Reading a nanobody interface on a GIY-YIG domain protein

The starting design is a 113-residue nanobody modelled against a strand and a neighbouring helix of its target, a GIY-YIG domain-containing protein from Bacilli. All structures and binding outcomes here come from computation, not measurement.

Target sequence: MIAMNPLIREKLLLLPELPGCYLMEDLSGNVISVGKAKRLKRRVHSYFTGMHHPKTAKLVSEISNFTFIVTSSNVDALILEMHLIKRYRPKFNRLLKDDISSHPD

Starting nanobody: QVQLVESGGGLVQPGRSLRLSCAASGYSQDIIQMAWYRQAPGKQRELVASIVLEEITMYADSVKGRFTISRDNGKNTVYLQMNSLKPEDTAVYYCNVQGLGYWGQGTQVTVSS

Structure prediction before any mutation:
């Protein structure tokens, strides 16, 4: 497990098991990845525990902060994710989207 | 440090309207999302409405078409316009910022004859 900065550790404790979106940020404050989750706590914690595919590990190595947004449903999370991706054009959504289309998972 | 102050609650008859407001202070970064939650006695706190990037709005099914969330540009104040109020809307309403552990004291809304 990579040693987490205190900010991330504190924010991880706040995550609910509710649907929503998360925004991963780099040291400069740029939004580098946006995702949705049926359960925010489970999904976001998974980035900071265990082993990852090399491309995901690259993303994790660049994360310095994150924000999360609770939604009232999985459908709302999907819609919000689309808006956030359009707004921020995150580096790893473009890169991982291309890779995800060729990945078996 | 971060403070959230809700206001605008009260006792109203069914079918009437209320407007809630919440001012957030002590926040050093841009606030991406502000939201209203409510908690009725004996129930879990539930998300009522959310506004993201000052323009993307989301609502619980039970309030769609009756409630409107809005936010002042450049200010950390969020509003909830509640029209056509029903007894089921009776709850303490809380403001929340970006899902963080900061909650205000809440404002009571009671809809009763």
């Amino acid at each position: 497990m990579i040693a987490m900065n205190p900010l991330i550790r504190e924010k991880l404790l706040l995550l609910p098991e509710l649907p929503g979106c998360y925004l991963m940020e780099d040291l400069s404050g740029n939004v580098i990845s946006v995702g949705k989750a049926k359960r925010l706590k489970r999904r976001v914690h998974s980035y900071f525990t265990g082993m990852h595919h090399p491309k995901t590990a690259k993303l994790v190595s660049e994360i310095s902060n994150f924000t999360f947004i609770v939604t009232s449903s999985n459908v709302d999370a999907l819609i919000l994710e689309m808006h956030l991706i359009k707004r921020y054009r995150p580096k790893f959504n473009r890169l991982l989207k291309d890779d995800i289309s060729s990945h078996p998972d | 440090q971060v403070q959230l102050v809700e206001s605008g609650g009260g006792l109203v008859q069914p079918g009437r309207s209320l407007r809630l407001s919440c001012a957030a202070s002590g926040y050093s970064q841009d606030i991406i999302q502000m939201a209203w939650y409510r908690q009725a006695p004996g129930k879990q706190r539930e998300l009522v409405a959310s506004i993201v990037l000052e323009e993307i709005t989301m609502y619980a099914d039970s309030v769609k078409g009756r409630f409107t969330i809005s936010r002042d540009n450049g200010k950390n104040t969020v509003y909830l316009q509640m029209n056509s109020l029903k007894p089921e809307d009776t709850a303490v309403y809380y403001c929340n910022v970006q899902g963080l552990g900061y909650w205000g004291q809440g404002t009571q809304v009671t809809v009763s004859s």

Numbering runs sequentially along each chain, not by an antibody scheme. The binder's Q33 (CDR1) and Q98 (CDR3) lie against the target strand, and framework residue L47 covers the strand's end and the following loop. In CDR2, V52 bridges strand and helix, while L53, I56 and M58 line the helix. Each variant is compared with the parent sequence, the best design up to that point.

1. Q: Binder I32 grazes target I69 and Y88, and M58 rests on target T71, D76 and L80. With I32E and M58Y, would the binder be predicted to hold on more firmly? A: No, much less firmly. No reliable pose emerges. A rigid ring may fit poorly where flexible methionine lay, or the new charge may be unwelcome. The parent sequence stays.

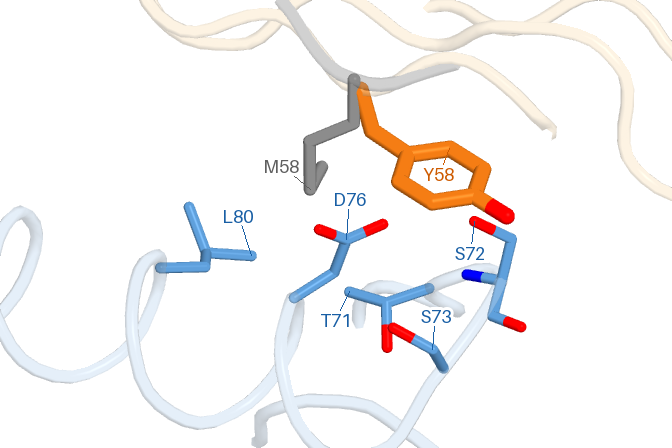
M58Y laid onto the parent's pose near target T71, D76 and L80, with the old side chain gray, the new one orange and target residues blue. Throughout, dashed lines are the polar contacts of just the one model drawn; a bond that most other predictions lack is treated as absent in the text.

2. Q: Binder L53 leans on target R87, and Q98 on target T67. Is predicted binding lost with L53T and Q98E? A: Yes, it declines sharply, and the variant cannot be placed with confidence. Threonine offers less nonpolar surface, and glutamate brings a charge to the strand, so either could be responsible. Neither is kept.

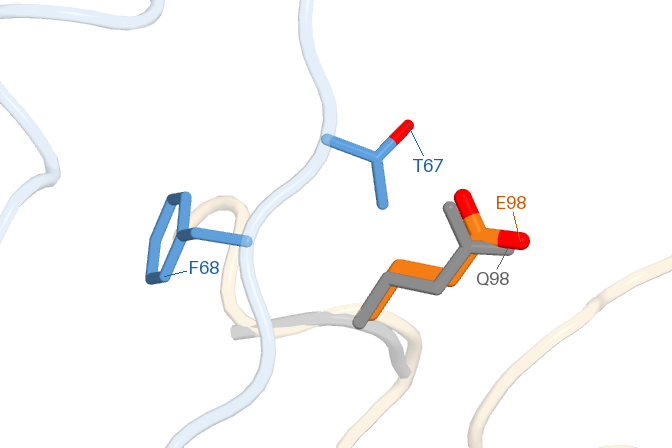
Q98E laid onto the parent's pose, with target T67 and F68.

3. Q: Explain what L53R and M58Q do to predicted binding, given that binder L53 meets target R87 and M58 meets target T71, D76 and L80. A: They impair it severely, leaving the pose uncertain. Arginine may be repelled by R87, and glutamine is a more polar cover for L80. Both are dropped.

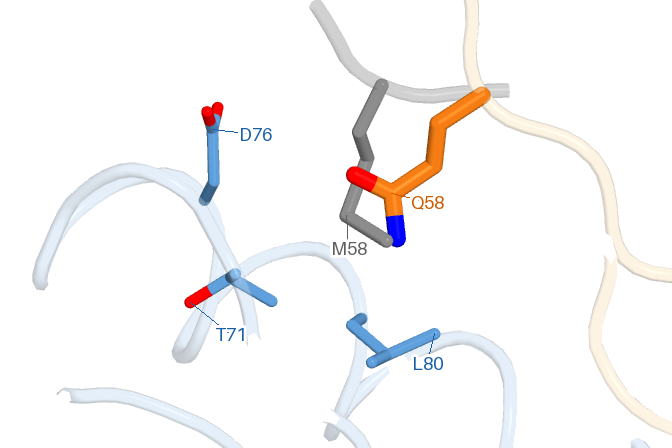
M58Q with target T71, D76 and L80.

4. Q: Binder I32 only brushes target I69 and Y88, while Q33 lies against I69. Are I32S and Q33R a help, a hindrance, or neither for predicted binding? A: A help, and this variant becomes the parent sequence. S32 makes no lasting contact, but R33 spans target T67 and I69. Binder L53 gains target L84, and Q98 shifts from T67 to I69 and hydrogen-bonds to the backbone of target V70. Arginine's long stem may cover the strand better, or the smaller serine may let the loops settle; their shares cannot be separated.

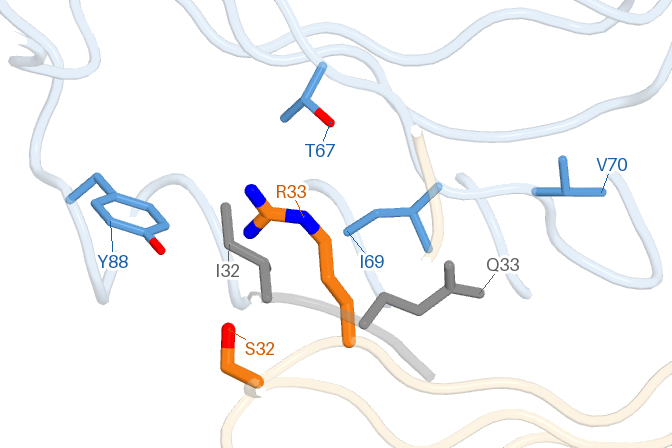
Q33R and I32S with target T67, I69, V70 and Y88.

5. Q: Binder L53 now touches target H83, L84 and R87, and G101 in CDR3 skims target L14. Would L53V with G101S give a firmer predicted hold? A: No, a far weaker one, with no dependable pose. Valine may be too short to reach across the helix, and serine may restrict a loop that needs glycine's freedom. The parent sequence stands.

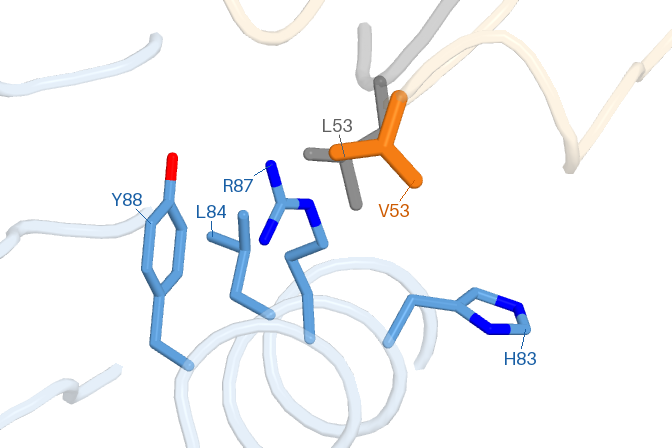
L53V with target H83, L84, R87 and Y88.

6. Q: Binder L53 covers target H83, L84 and R87, and M58 covers target T71, D76 and L80. Does modelled binding suffer with L53G and M58L? A: Yes, heavily. G53 has no persistent contact, while L58 keeps D76 and L80 but lets go of T71. Stripping the side chain from position 53 is the likelier cost, since it uncovers part of the helix. The variant is set aside.

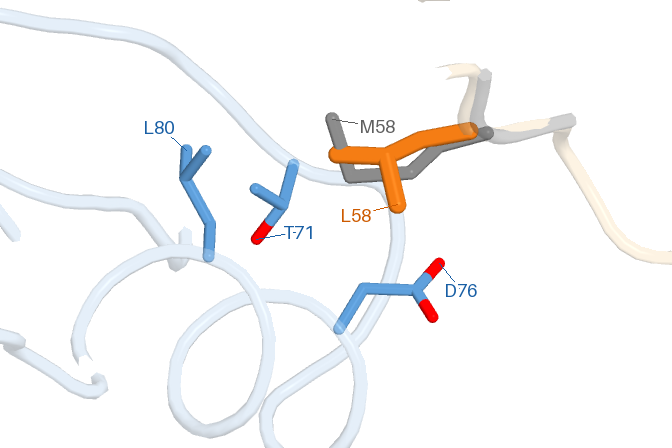
M58L with target T71, D76 and L80.

7. Q: Binder I56 sits against target H83, and G99 makes a backbone-to-backbone hydrogen bond with target F68. What do I56L and G99A do to expected binding? A: They impair it greatly, and the model settles on no convincing arrangement. Even a methyl group might disturb the close approach of the two backbones, though leucine's different branching could also matter. Neither carries forward.

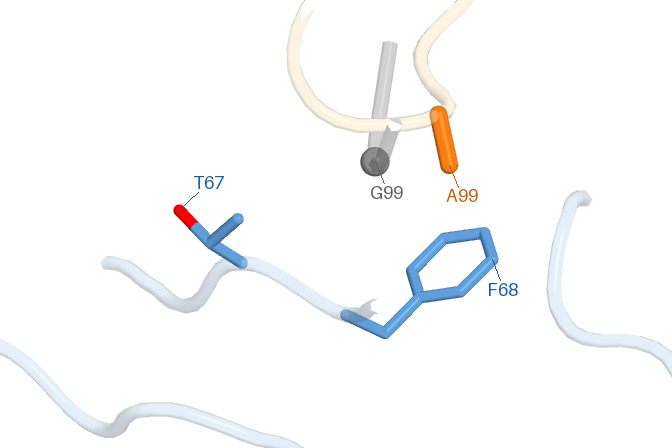
G99A with target T67 and F68.

8. Q: Binder R33 lies across target T67 and I69, while Q98 touches I69 and V70 and bonds to the V70 backbone. What is the computed verdict on R33P with Q98N? A: A major hindrance, so the parent sequence stays. P33 retains only I69, and N98 just brushes target T67 and F68. Binder G99 loses its bond to F68, and L47 loses target S72. Asparagine is probably too short to reach V70, and proline may distort CDR1.

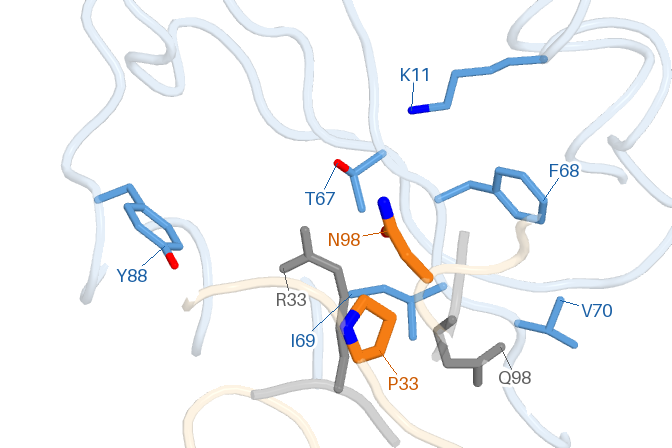
Q98N and R33P with target K11, T67, F68, I69, V70 and Y88.

9. Q: Binder V52 bridges target I69 and L80, and G99 pairs with the backbone of target F68. With V52G and G99M, is the modelled grip firmer? A: No, far looser, and the binder's position is uncertain. Glycine at 52 would leave a gap between two hydrophobic residues, while methionine may crowd the strand. Both are discarded.

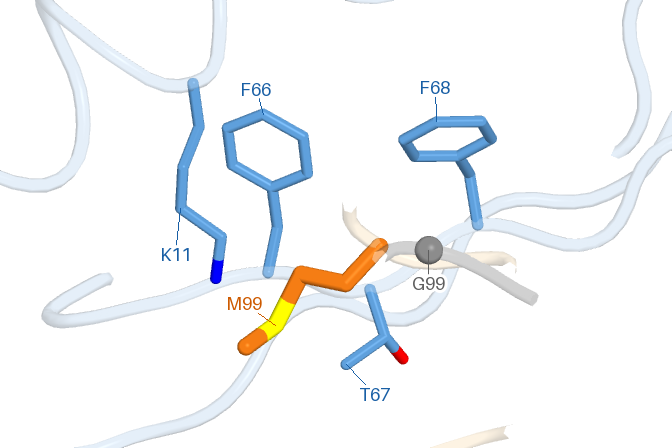
G99M with target K11, F66, T67 and F68.

10. Q: Binder S32 has no regular partner on the target, while G99 bonds to target F68. Is binding expected to be lost with S32T and G99L? A: Yes, it falls steeply, with no trustworthy pose. Suspicion rests more on G99L, which adds bulk at a backbone contact, but S32T is not tested alone. The parent sequence remains.

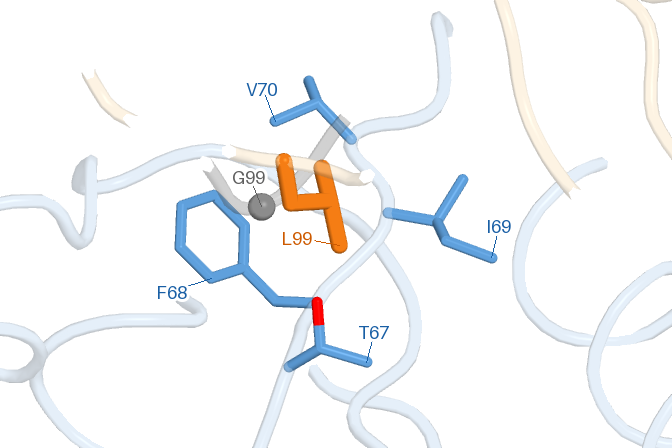
G99L laid onto the parent's pose, with target T67, F68, I69 and V70.

11. Q: Binder L53 meets target H83, L84 and R87, and I56 also meets H83. Explain the predicted effect of L53Y and I56Q. A: They badly impair binding, and no clear docking arrangement appears. Tyrosine may be too large for leucine's place, and glutamine makes the cover over H83 more polar. Neither is retained.

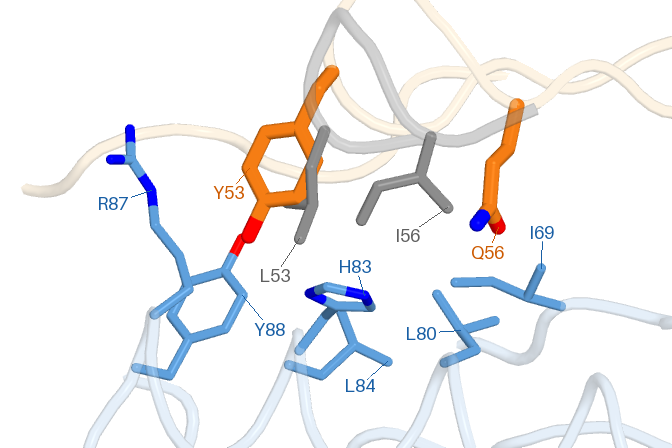
L53Y and I56Q with target I69, L80, H83, L84, R87 and Y88.

12. Q: Binder M58 contacts target T71, D76 and L80, while Q98 contacts target I69 and V70, including the V70 backbone. Do M58L and Q98N help, hinder, or do neither in the prediction? A: They hinder greatly and are dropped. The pose is unreliable. As in variant 8, the shortened amide at 98 is a plausible cause, though it again has company.

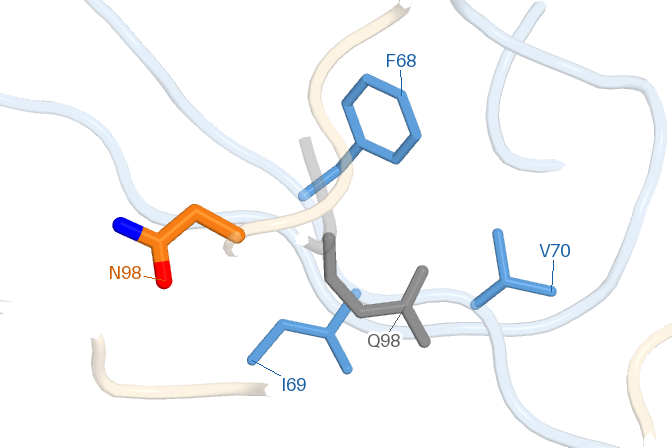
Q98N laid onto the parent's pose, with target F68, I69 and V70.

13. Q: Binder E55 in CDR2 has no consistent target contact, and M58 touches target T71, D76 and L80. Would E55D and M58L make the predicted hold firmer? A: Yes, firmer, and this is the new parent sequence. D55 also lacks a regular partner, and L58 keeps D76 and L80 without T71, so the contacts do not explain the gain. Leucine is evidently acceptable here, at least alongside D55, which points toward L53G and Q98N as the trouble in variants 6 and 12.

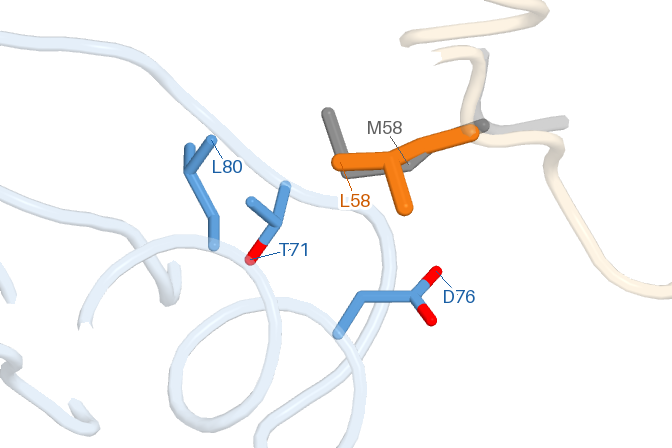
M58L with target T71, D76 and L80.

14. Q: Binder E54 makes no lasting target contact, and G99 pairs with the backbone of target F68. Does computed binding decline with E54D and G99N? A: Yes, by a wide margin. D54 stays out of contact, N99 touches F68 and bonds to its backbone, and binder D55 gains a salt bridge to target R87. However, L53 loses target L84 and Q98 no longer nestles against target V70. The added side chain may shift the binder out of its close fit. The parent sequence stays.

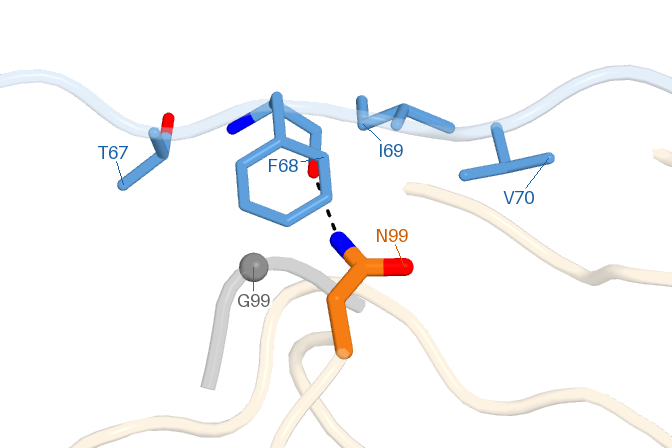
G99N with target T67, F68, I69 and V70.

15. Q: Binder G99 bonds to target F68, and G101 lightly touches target L14. What do G99N and G101P do to modelled binding? A: They impair it strongly and are not kept. N99 again touches F68 and bonds to its backbone, while P101 has no stable contact. Binder Y59 gains a backbone hydrogen bond to target S72, but V52 loses target L80. Asparagine at 99 again coincides with lost hydrophobic contact, although proline may also strain CDR3.

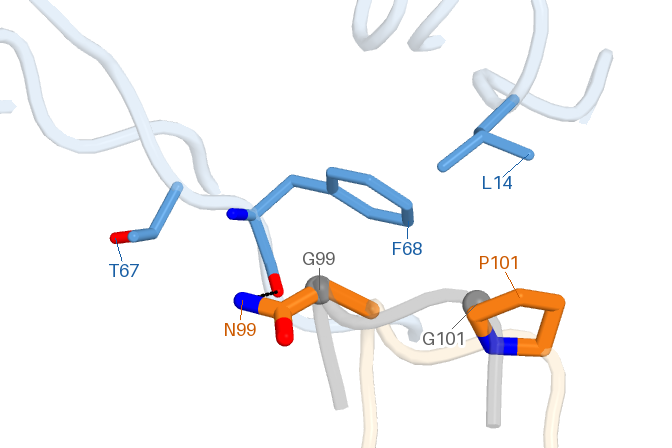
G99N and G101P with target L14, T67 and F68.

16. Q: Binder L58 rests against target D76 and L80, and G99 bonds to target F68. What is the predicted verdict on L58T with G99Y? A: A large hindrance, with no credible pose, so both are dropped. Threonine would cover L80 less well, and tyrosine may obstruct the backbone pairing.

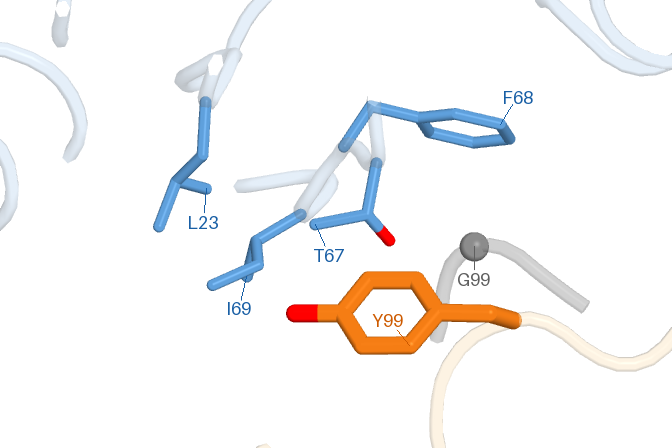
G99Y laid onto the parent's pose, with target L23, T67, F68 and I69.

The best design is variant 13, carrying I32S, Q33R, E55D and M58L. Its interface is confidently modelled, and it is predicted to bind far better than the start.

Final nanobody: QVQLVESGGGLVQPGRSLRLSCAASGYSQDISRMAWYRQAPGKQRELVASIVLEDITLYADSVKGRFTISRDNGKNTVYLQMNSLKPEDTAVYYCNVQGLGYWGQGTQVTVSS

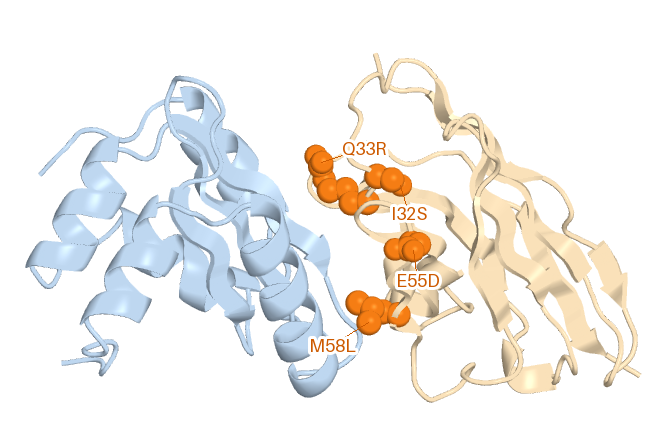
The whole final complex, with the target pale blue, the binder pale orange and side chains that differ from the start as orange spheres.

For this target, the predictions favor backbone hydrogen bonds along the strand and aliphatic cover over the helix. On the strand, that means glycine at binder position 99 to pair with target F68, glutamine at 98 to reach the backbone of target V70, and arginine at 33 over target I69, introduced together with serine at 32. Binder L47, never varied, covers target V70, T71 and S72.

Toward the helix, they favor medium-sized hydrophobic side chains on the binder: V52 between target I69 and L80, L53 against target L84, R87 and Y88, I56 on target H83, and L58, adopted with D55, over target D76 and L80.

They disfavor any of the side chains tried at 99, shortening or charging 98, shrinking, enlarging or charging 53, and polar or aromatic residues at 58. A new salt bridge or hydrogen bond does not rescue the variants that give up hydrophobic contact. Because every variant changes two residues, these preferences remain inferences from paired mutations.